Edits to an antibody Fv modelled against a thioredoxin family protein

The target was a thioredoxin family protein from Gammaproteobacteria.

Target sequence: MQAMTIGFNSEYAEEAPSLEEIEGLKGPVLLEFGAPWCGHCQAARDAIEDTMKSNADMAHIKVFDGKGKRLGRQFGVKLWPTLILLQDGQEVKRIVRFTSKVEVRELLAYCSVLSKP

Starting heavy (VH) and light (VL) chains, each numbered sequentially: VH: DVQLQESGPSLVKPSQTLSLTCSVTGDTDGVLYWSWIRKFPGNRLEYMGFVDNADDTNYNPSLKSRISITRDTSKNQYYLDLNSVTTEDTATYYCANIDTHYWGQGTLVTVSA VL: DIVLTQSPATLSVTPGNSVSLSCRASQSVSKYLHWYQQKSHESPRLLIKYASTLESGIPSRFSGSGSGTDFTLSINSVETEDFGMYFCQQMYNGPLTFGGGTKLEIK

Co-folded model of the target and the binder:
């Protein structure tokens, strides 16, 4: 899937997956909206990267948002960065304009609870 | 499609505040950053700063003590105030959405005694 | 701040010939570099986004290449409407910065 890596994703993709492609995903996925020149996104980068090192098997979709970007509109993204935890293609939780790795770790903790039998 | 239009004085005296308005029309859904950029005589472009949809600002450090960018969403406008101008502030001023690459027409402001 | 150095400052060309314009960044900007054209008394017009993606409505004689620190805008078979200023802009790290420009003029 374009825009997706396993583990930390370091680059924003101009083309995003469709909503249908997102809804077909299995397991936990971190969906990130933003832009590289966005100051809040820059401030959040280390927190995301550090947390993803402890979650190296998790898929990470990283895409540009903005005017005309359908996926961001479909998820109602208003501010950057927005991190959304998906489970089986469905939004579980999101955080916006965070600056600490605690917030990112807490977000990802929802997938650990949900994925345990 | 977004349309941007600058308005304000074309002549400002040294030591005064340069104040410009950007009027915004069209569909702004998905536009997050409301910027000002200027072009000096000699064609050098300078990013001045932005205000975002949460009213957070980011200013070029070279202007930080003199610049203010604000907005009034009820009027679909955003504003530039540049304090204590000198003749070196003579430039064409653009409002722009750099995240979507929309630019206004630009307005020439001359700073002269 | 990321400094973008454009060369040459002025490029004289006879219509029909091809040219290349250079933009060099003081540090890597990955592919987050855009090219603008600005004619006299007009607003800047986006030509190339993300180093190599042609903006919709821009003639195919324009192309961009490069990544990291070295970028090139190429114009195959320059037309009289192409004369004017060309700027590169990085959108990788703030503050956003522009190159000093290359003036394309008739020889």
């Amino acid at each position: 899937m374009q825009a997706m890596t396993i583990g930390f994703n370091s680059e924003y993709a101009e083309e995003a997956p469709s909503l249908e492609e997102i809804e077909g995903l299995k397991g936990p996925v971190l969906l990130e909206f933003g832009a590289p020149w966005c100051g809040h996104c820059q401030a959040a980068r280390d927190a995301i990267e550090d947390t993803m090192k402890s979650n190296a098997d998790m898929a990470h979709i990283k895409v540009f948002d903005g005017k005309g970007k359908r996926l961001g509109r479909q998820f109602g993204v208003k501010l950057w960065p927005t991190l959304i935890l998906l489970q089986d293609g469905q939004e579980v939780k999101r955080i916006v304009r965070f600056t600490s790795k605690v917030e990112v770790r807490e977000l990802l903790a929802y997938c650990s609870v949900l994925s345990k039998p | 499609d977004v349309q941007l239009q600058e308005s304000g004085p074309s002549l400002v005296k040294p030591s005064q505040t340069l104040s410009l308005t950007c009027s915004v029309t069209g569909d702004t859904d998905g536009v997050l950053y409301w910027s000002w950029i200027r072009k000096f005589p000699g064609n050098r472009l300078e990013y001045m700063g932005f205000v975002d949809n949460a009213d957070d600002t980011n200013y070029n450090p070279s202007l930080k003590s003199r610049i203010s960018i604000t907005r009034d969403t009820s009027k679909n406008q955003y504003y530039l105030d540049l304090n204590s101008v000198t003749t070196e502030d003579t430039a064409t001023y653009y409002c722009a959405n750099i995240d979507t690459h929309y630019w206004g027409q630009g307005t020439l402001v001359t700073v002269s005694a | 701040d990321i400094v973008l150095t454009q060369s040459p400052a002025t490029l004289s060309v006879t219509p029909g010939n091809s040219v290349s314009l250079s933009c060099r960044a003081s540090q890597s900007v990955s592919k987050y570099l855009h090219w603008y054209q600005q004619k006299s008394h007009e607003s800047p017009r986006l030509l190339i986004k993300y180093a190599s993606t042609l903006e919709s409505g821009i003639p195919s004689r324009f192309s961009g290449s490069g990544s990291g620190t070295d970028f090139t805008l190429s114009i195959n078979s320059v037309e009289t409407e192409d004369f004017g200023m060309y700027f590169c802009q990085q959108m990788y790290n703030g503050p956003l910065t522009f190159g000093g420009g290359t003036k394309l003029e008739i020889k």

All structures and binding outcomes described here were computed, and none was measured.

Trial 1 introduced heavy G30I and L32Y, and the variant ranked far worse than the starting design, which remained the reference. Heavy Gly30 had formed a backbone-to-backbone hydrogen bond with target Lys67, while heavy Leu32 lay against target Lys78, Leu79 and Trp80. The edited Fv could not be placed reliably, so its contacts were unknown. Isoleucine restricts the backbone more than glycine does and tyrosine needs more room than leucine, so either could have disturbed the fit of CDR-H1.

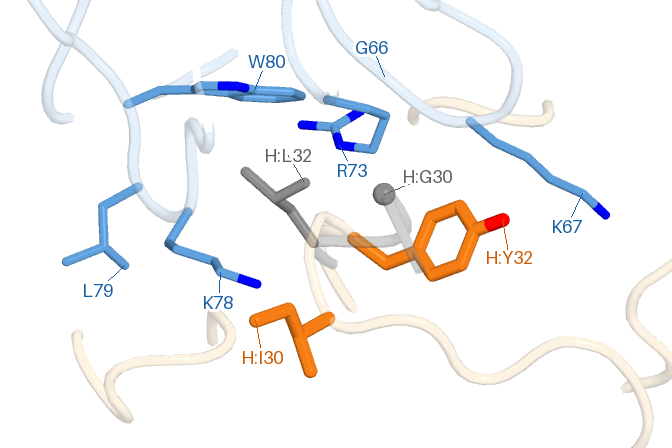
Heavy G30I and L32Y near target Lys67, Lys78, Leu79 and Trp80, with old side chains in gray, new ones in orange and target residues in blue. Dashes in these pictures mark polar contacts in a single prediction; the text goes by what most predictions agree on, which may be fewer bonds.

Trial 2 combined light Y92K and G94M in CDR-L3. The predicted effect was positive, and the variant became the reference. Light residue 92 only grazed target Pro36, Trp37 and Gln42, whether tyrosine or lysine. Light Gly94 had been in marginal contact with target Gln42, whereas methionine reached target Trp37. A flexible nonpolar side chain suits an indole ring and may explain the gain, although the edits were not separated.

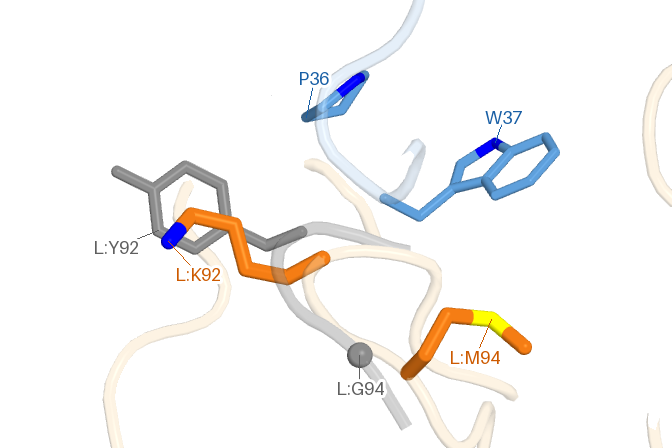
Light Y92K and G94M beside target Pro36 and Trp37.

In trial 3, heavy D29G was predicted to destabilize the complex greatly and was discarded. Heavy Asp29, in CDR-H1, had formed salt bridges with target Arg73 and Lys78. With glycine there, the model found no dependable binding arrangement. The carboxylate probably helped anchor the loop to this basic patch, which glycine has no side chain to do.

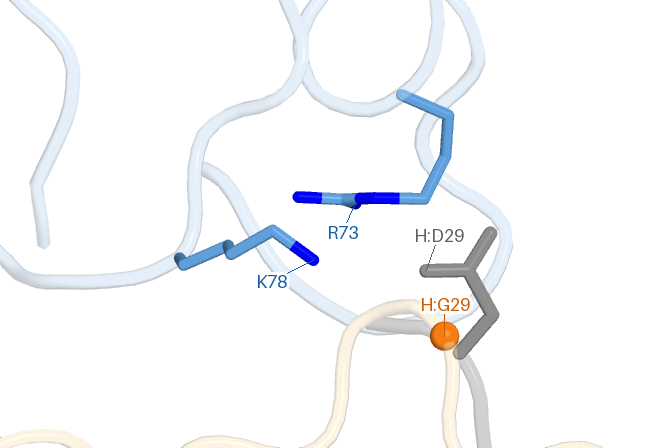
Heavy D29G with target Arg73 and Lys78.

Trial 4 paired heavy V31F with light T53S, ranked better and supplied the new reference. Heavy residue 31 rested against target Lys67 both before and after, and light residue 53 in CDR-L2 kept its hydrogen bond to target Glu14. Elsewhere, heavy Asn53 gained a hydrogen bond to the backbone of target Lys78 and heavy Thr100 met target Gly66, while heavy Val2 and Ile98 lost contact with target Lys67 and Trp37, respectively. An aromatic ring offers a lysine a broader surface than valine does, but this trial alone could not assign the credit.

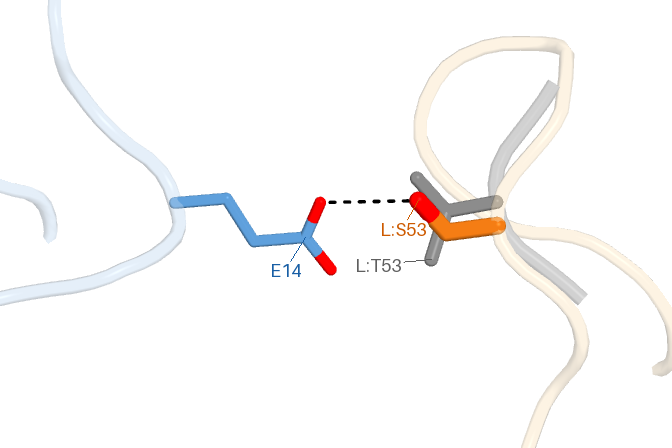
Light T53S next to target Glu14.

Heavy N53L, in trial 5, ranked worse and was not kept. The CDR-H2 asparagine had hydrogen-bonded to the backbone of target Lys78, whereas leucine merely brushed target Lys78 and Leu79. Heavy Leu32 also lost contact with target Leu79. An exposed backbone group is best met by a polar partner, and leucine apparently offered too little packing in exchange.

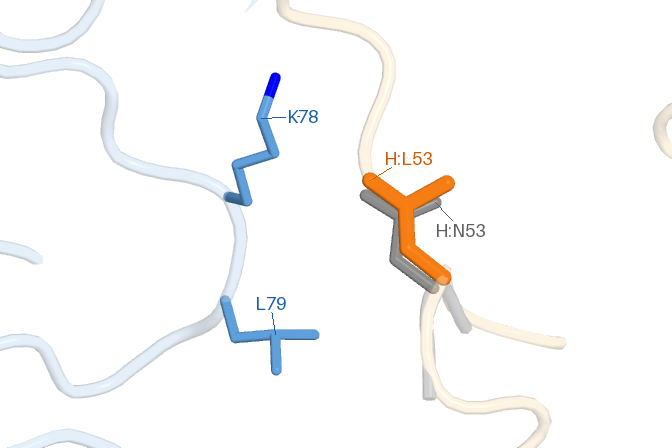
Heavy N53L alongside target Lys78 and Leu79.

Trial 6 tested the reversion heavy F31V. Its predicted effect was negative, so phenylalanine stayed. Valine still touched target Lys67 and heavy Val2 returned there, but the heavy Asn53 hydrogen bond and the heavy Thr100 contact gained in trial 4 disappeared. New hydrogen bonds from light Ser30 to target Glu11 and from light Tyr32 to the backbone of target Tyr12 did not compensate. This isolated a benefit of heavy Phe31, perhaps in seating the neighbouring loops.

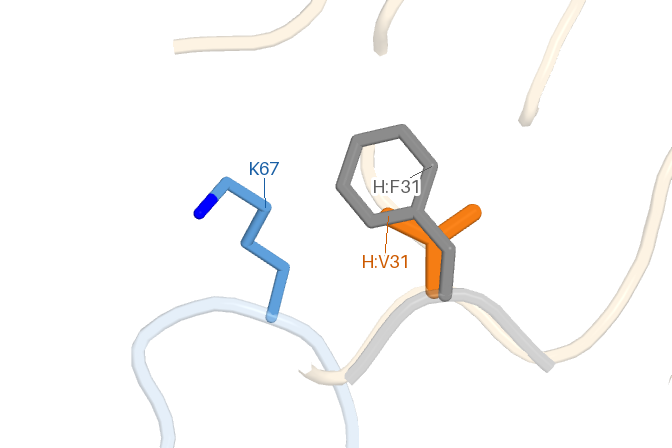
Heavy F31V at target Lys67.

With heavy D27L and D52E, trial 7 ranked far worse, leaving the reference unchanged. Leucine at heavy position 27 preserved the backbone hydrogen bond to target Lys67 but gave up the salt bridge. Glutamate at heavy position 52 still paired with target Arg97, as aspartate had. Heavy Asp29 lost its salt bridge to target Lys78, and heavy Leu32 parted from target Lys78 and Leu79. Removing a charge from CDR-H1 was a plausible cause, though the longer glutamate could also have shifted the fit.

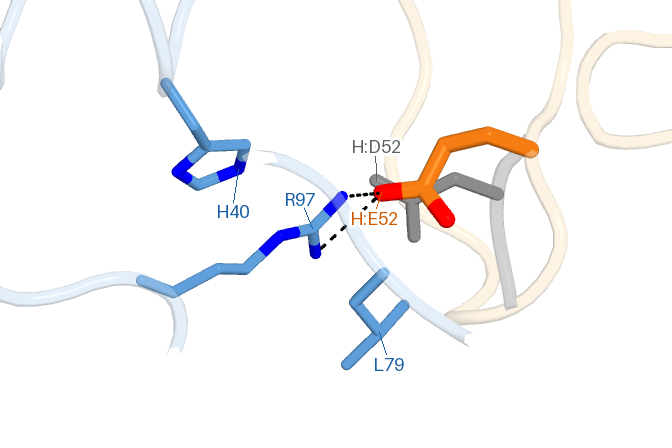
Heavy D52E near target His40, Leu79 and Arg97.

Trial 8 made the single CDR-L3 edit light L96R, which was predicted to destabilize the complex and was dropped. Arginine lay against target Trp37 as leucine had, and light Tyr50 also reached that ring. However, heavy Tyr33 and Phe50 lost contact with it, and heavy Thr100 left target Gly66. The long, charged side chain seemed to disrupt the largely nonpolar pocket that the two chains formed around the tryptophan.

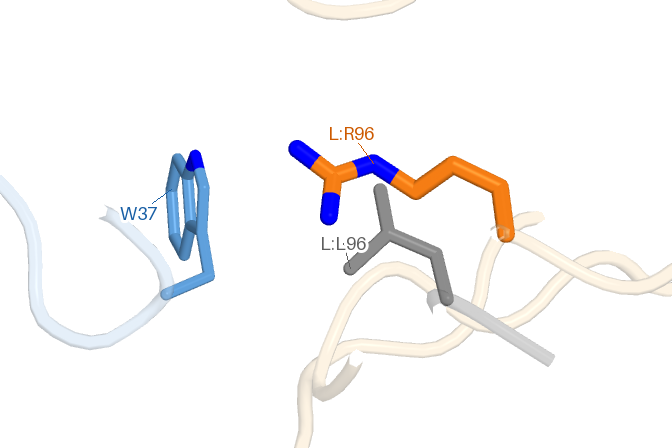
Light L96R beside target Trp37.

For light K49G and M91E in trial 9, the predicted effect was negative, and the reference stood. Light Lys49, a framework residue, had formed a salt bridge with target Glu14, and glycine made no lasting contact. Glutamate at light position 91 kept methionine's contact with target Trp37, added a hydrogen bond to it and touched target Phe64. Heavy Asp27, meanwhile, lost its hold on target Lys67. The lost ion pairs, or the cost of burying a carboxylate among aromatic rings, may have outweighed the new contacts.

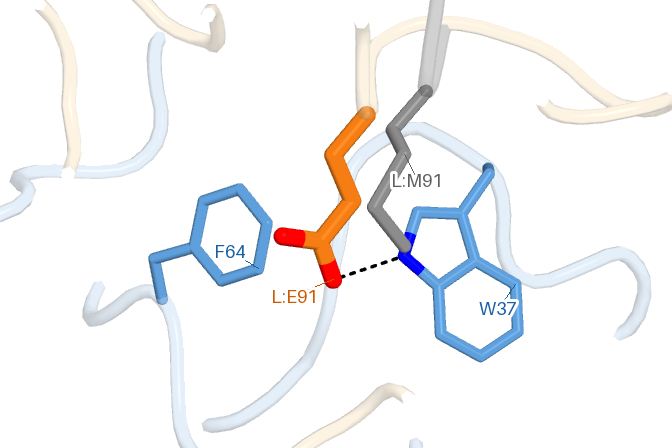
Light M91E with target Trp37 and Phe64.

In trial 10, heavy D29I ranked far worse and was set aside. Isoleucine could not reproduce the salt bridges to target Arg73 and Lys78, and the placement of the Fv was again uncertain. Since glycine and a bulky nonpolar residue fared alike, the missing negative charge was the likeliest explanation.

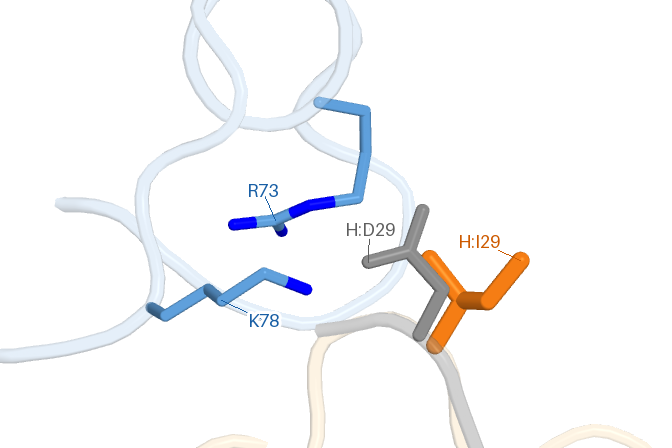
Heavy D29I facing target Arg73 and Lys78.

Light Y32D, the edit in trial 11, had a large negative predicted effect and was not retained. The CDR-L1 tyrosine had hydrogen-bonded to target Glu11 and covered target Pro36 and Phe64, but aspartate reached only the proline. Heavy Phe50, Thr100 and Tyr102 also lost their target contacts. A short, charged side chain was presumably a poor substitute for a ring on this nonpolar surface.

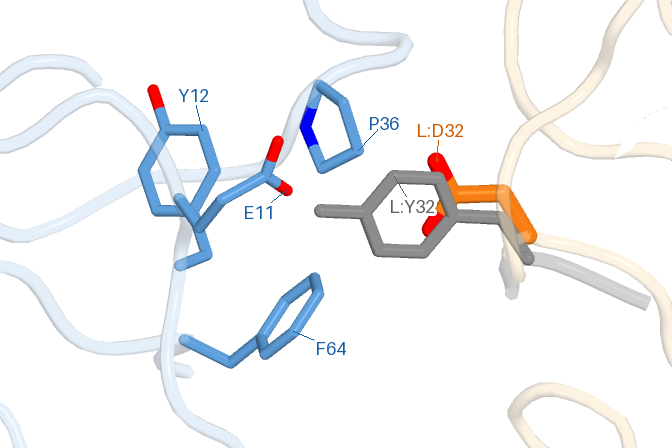
Light Y32D near target Glu11, Tyr12, Pro36 and Phe64.

Trial 12 introduced light S30D, also in CDR-L1, which was predicted to stabilize the complex and entered the reference. Serine had only skimmed target Glu11, and aspartate made no persistent target contact. Light Lys31 lost a hydrogen bond to the backbone of target Tyr12. The contacts did not explain the improvement.

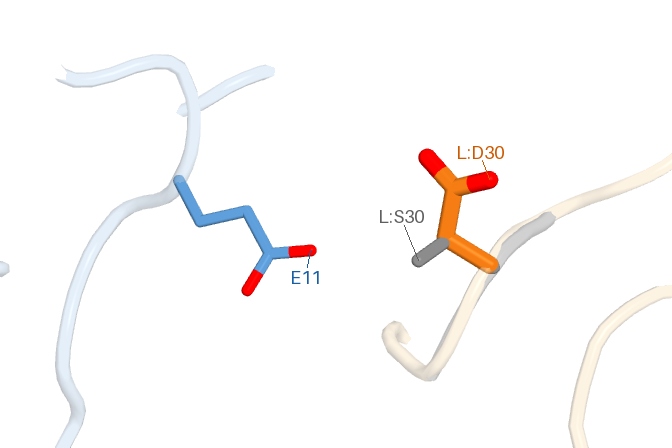
Light S30D and target Glu11.

Trial 13 repeated heavy F31V in this new background. It ranked far worse, and phenylalanine was again retained. Valine remained against target Lys67, heavy Val2 and Ile98 regained target Lys67 and Trp37, respectively, and heavy Thr100 lost target Gly66. The contacts did not account for the size of the penalty, but both reversions favored the larger aromatic side chain.

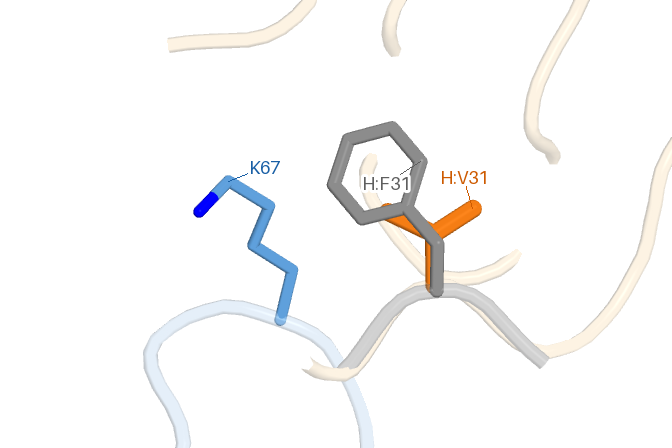
Heavy F31V against target Lys67.

Light K49L and Y50H together, in trial 14, were predicted to destabilize the complex substantially, and neither was adopted. At light position 49, a salt bridge to target Glu14 became simple packing. Histidine at light position 50 kept tyrosine's contacts with target Glu14 and Phe64 and added a hydrogen bond to the glutamate. Heavy Tyr33 gained a hydrogen bond to target Arg97, and heavy Ile98 met target Trp37 as heavy Phe50 left it. As in trial 9, losing the lysine's charge may have mattered, but a second edit again obscured its contribution.

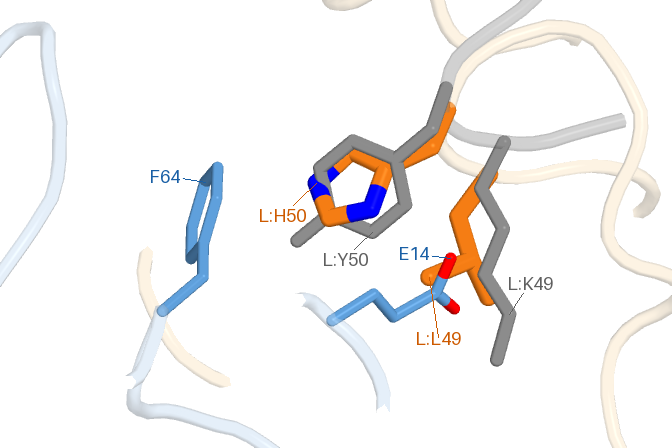
Light K49L and Y50H by target Glu14 and Phe64.

Trial 15, comprising heavy F50I and light K31F, ranked far worse and did not displace the reference. Heavy Phe50 in CDR-H2 had lain against target Trp37, which isoleucine scarcely reached. Light Lys31 had no stable contact, and phenylalanine made only glancing ones with target Glu11, Tyr12 and Phe64. The hydrogen bond from light Asn93 to target Gln42 also disappeared. A less complete pocket around the tryptophan was one possible cause.

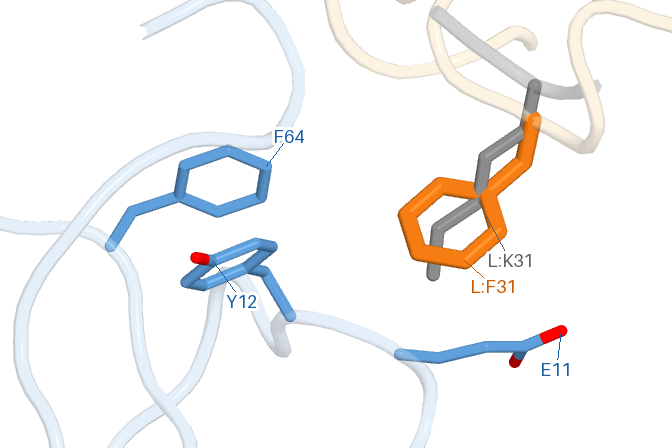
Light K31F near target Glu11, Tyr12 and Phe64.

In trial 16, light K92I and L96Y had a strongly negative predicted effect and were abandoned. The backbone of light Lys92 had hydrogen-bonded to that of target Trp37, whereas the isoleucine backbone bonded to target Gln42. Tyrosine at light position 96 largely lost leucine's contact with target Trp37, and heavy Phe50 withdrew as light Tyr50 approached. Together with trial 8, this suggested that position 96 had little room for residues larger than leucine.

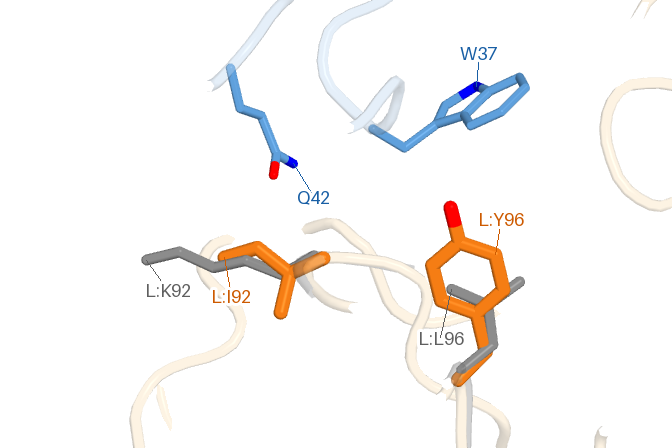
Light K92I and L96Y with target Trp37 and Gln42, the old binder overlaid on the new pose.

Trial 17 joined heavy H101D to the reversion light S53T. The pair ranked better and was carried into the reference. Heavy residue 101, in CDR-H3, had no sustained target contact in either form, and light residue 53 kept its hydrogen bond to target Glu14. Heavy Leu32 lost target Leu79, heavy Thr100 lost target Gly66, and light Lys49 came close to the like-charged target Lys69. None of this explained the gain, which could not be assigned to either edit.

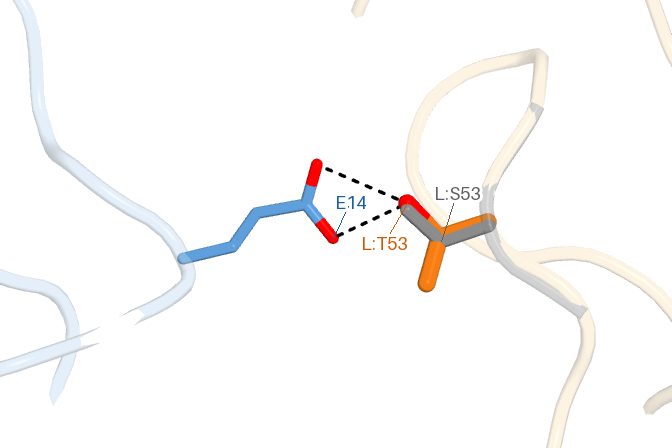
Light S53T beside target Glu14.

Heavy L32R and F50V, in trial 18, ranked far worse and were rejected. Heavy Leu32 had contacted target Lys78 and Trp80. Arginine kept the tryptophan contact and added a salt bridge to target Asp65 and a hydrogen bond to the backbone of target Val77. However, heavy Asp27 and Gly30 lost their bonds to target Lys67, and valine at heavy position 50 no longer held target Trp37. As may have happened in trial 1, a larger residue at position 32 could have displaced CDR-H1, while shrinking position 50 probably loosened the tryptophan pocket.

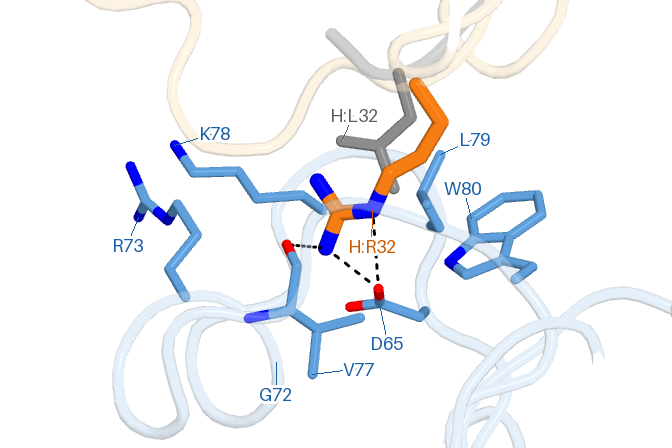
Heavy L32R among target Asp65, Val77, Lys78 and Trp80.

The best design overall was the reference from trial 17, which carried heavy V31F and H101D and light S30D, Y92K and G94M. It ranked far better than the start, and its interface was predicted with confidence.

Final sequences: VH: DVQLQESGPSLVKPSQTLSLTCSVTGDTDGFLYWSWIRKFPGNRLEYMGFVDNADDTNYNPSLKSRISITRDTSKNQYYLDLNSVTTEDTATYYCANIDTDYWGQGTLVTVSA VL: DIVLTQSPATLSVTPGNSVSLSCRASQSVDKYLHWYQQKSHESPRLLIKYASTLESGIPSRFSGSGSGTDFTLSINSVETEDFGMYFCQQMKNMPLTFGGGTKLEIK

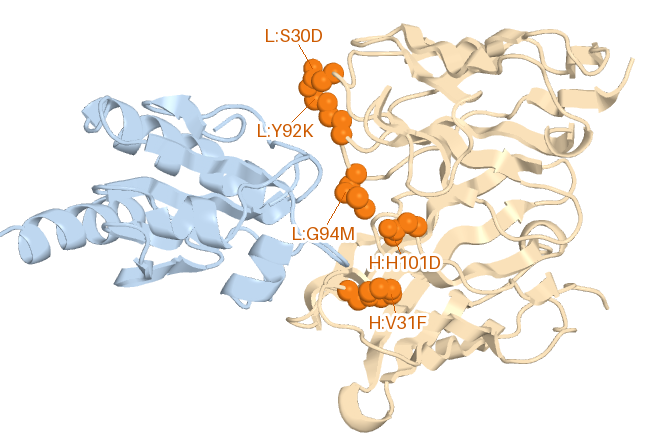
The final complex, with the target in pale blue, the binder in pale orange and side chains that differ from the start as orange spheres.

Overall, the predictions favored an acidic CDR-H1 against the target's basic residues and a nonpolar enclosure for target Trp37. Single edits supported aspartate at heavy position 29 opposite target Arg73, phenylalanine at heavy 31 against target Lys67, and asparagine at heavy 53 for the backbone of target Lys78. They also supported tyrosine at light 32 over target Pro36 and Phe64, leucine at light 96 beside target Trp37 and, for unclear reasons, aspartate at light 30. Evidence from paired edits was less direct, but favored heavy Phe50 and light Met91 and Met94 around target Trp37, heavy Asp27, Gly30 and Leu32 in CDR-H1, and light Lys49 and Tyr50 near target Glu14. Heavy Asp52 and Asp56 paired with target Arg97, though neither was tested alone. The predictions argued against removing the CDR-H1 carboxylates, shrinking the interface aromatics or placing charge in the tryptophan pocket, and against adding polar contacts at the expense of the grip on target Lys67 and Trp37.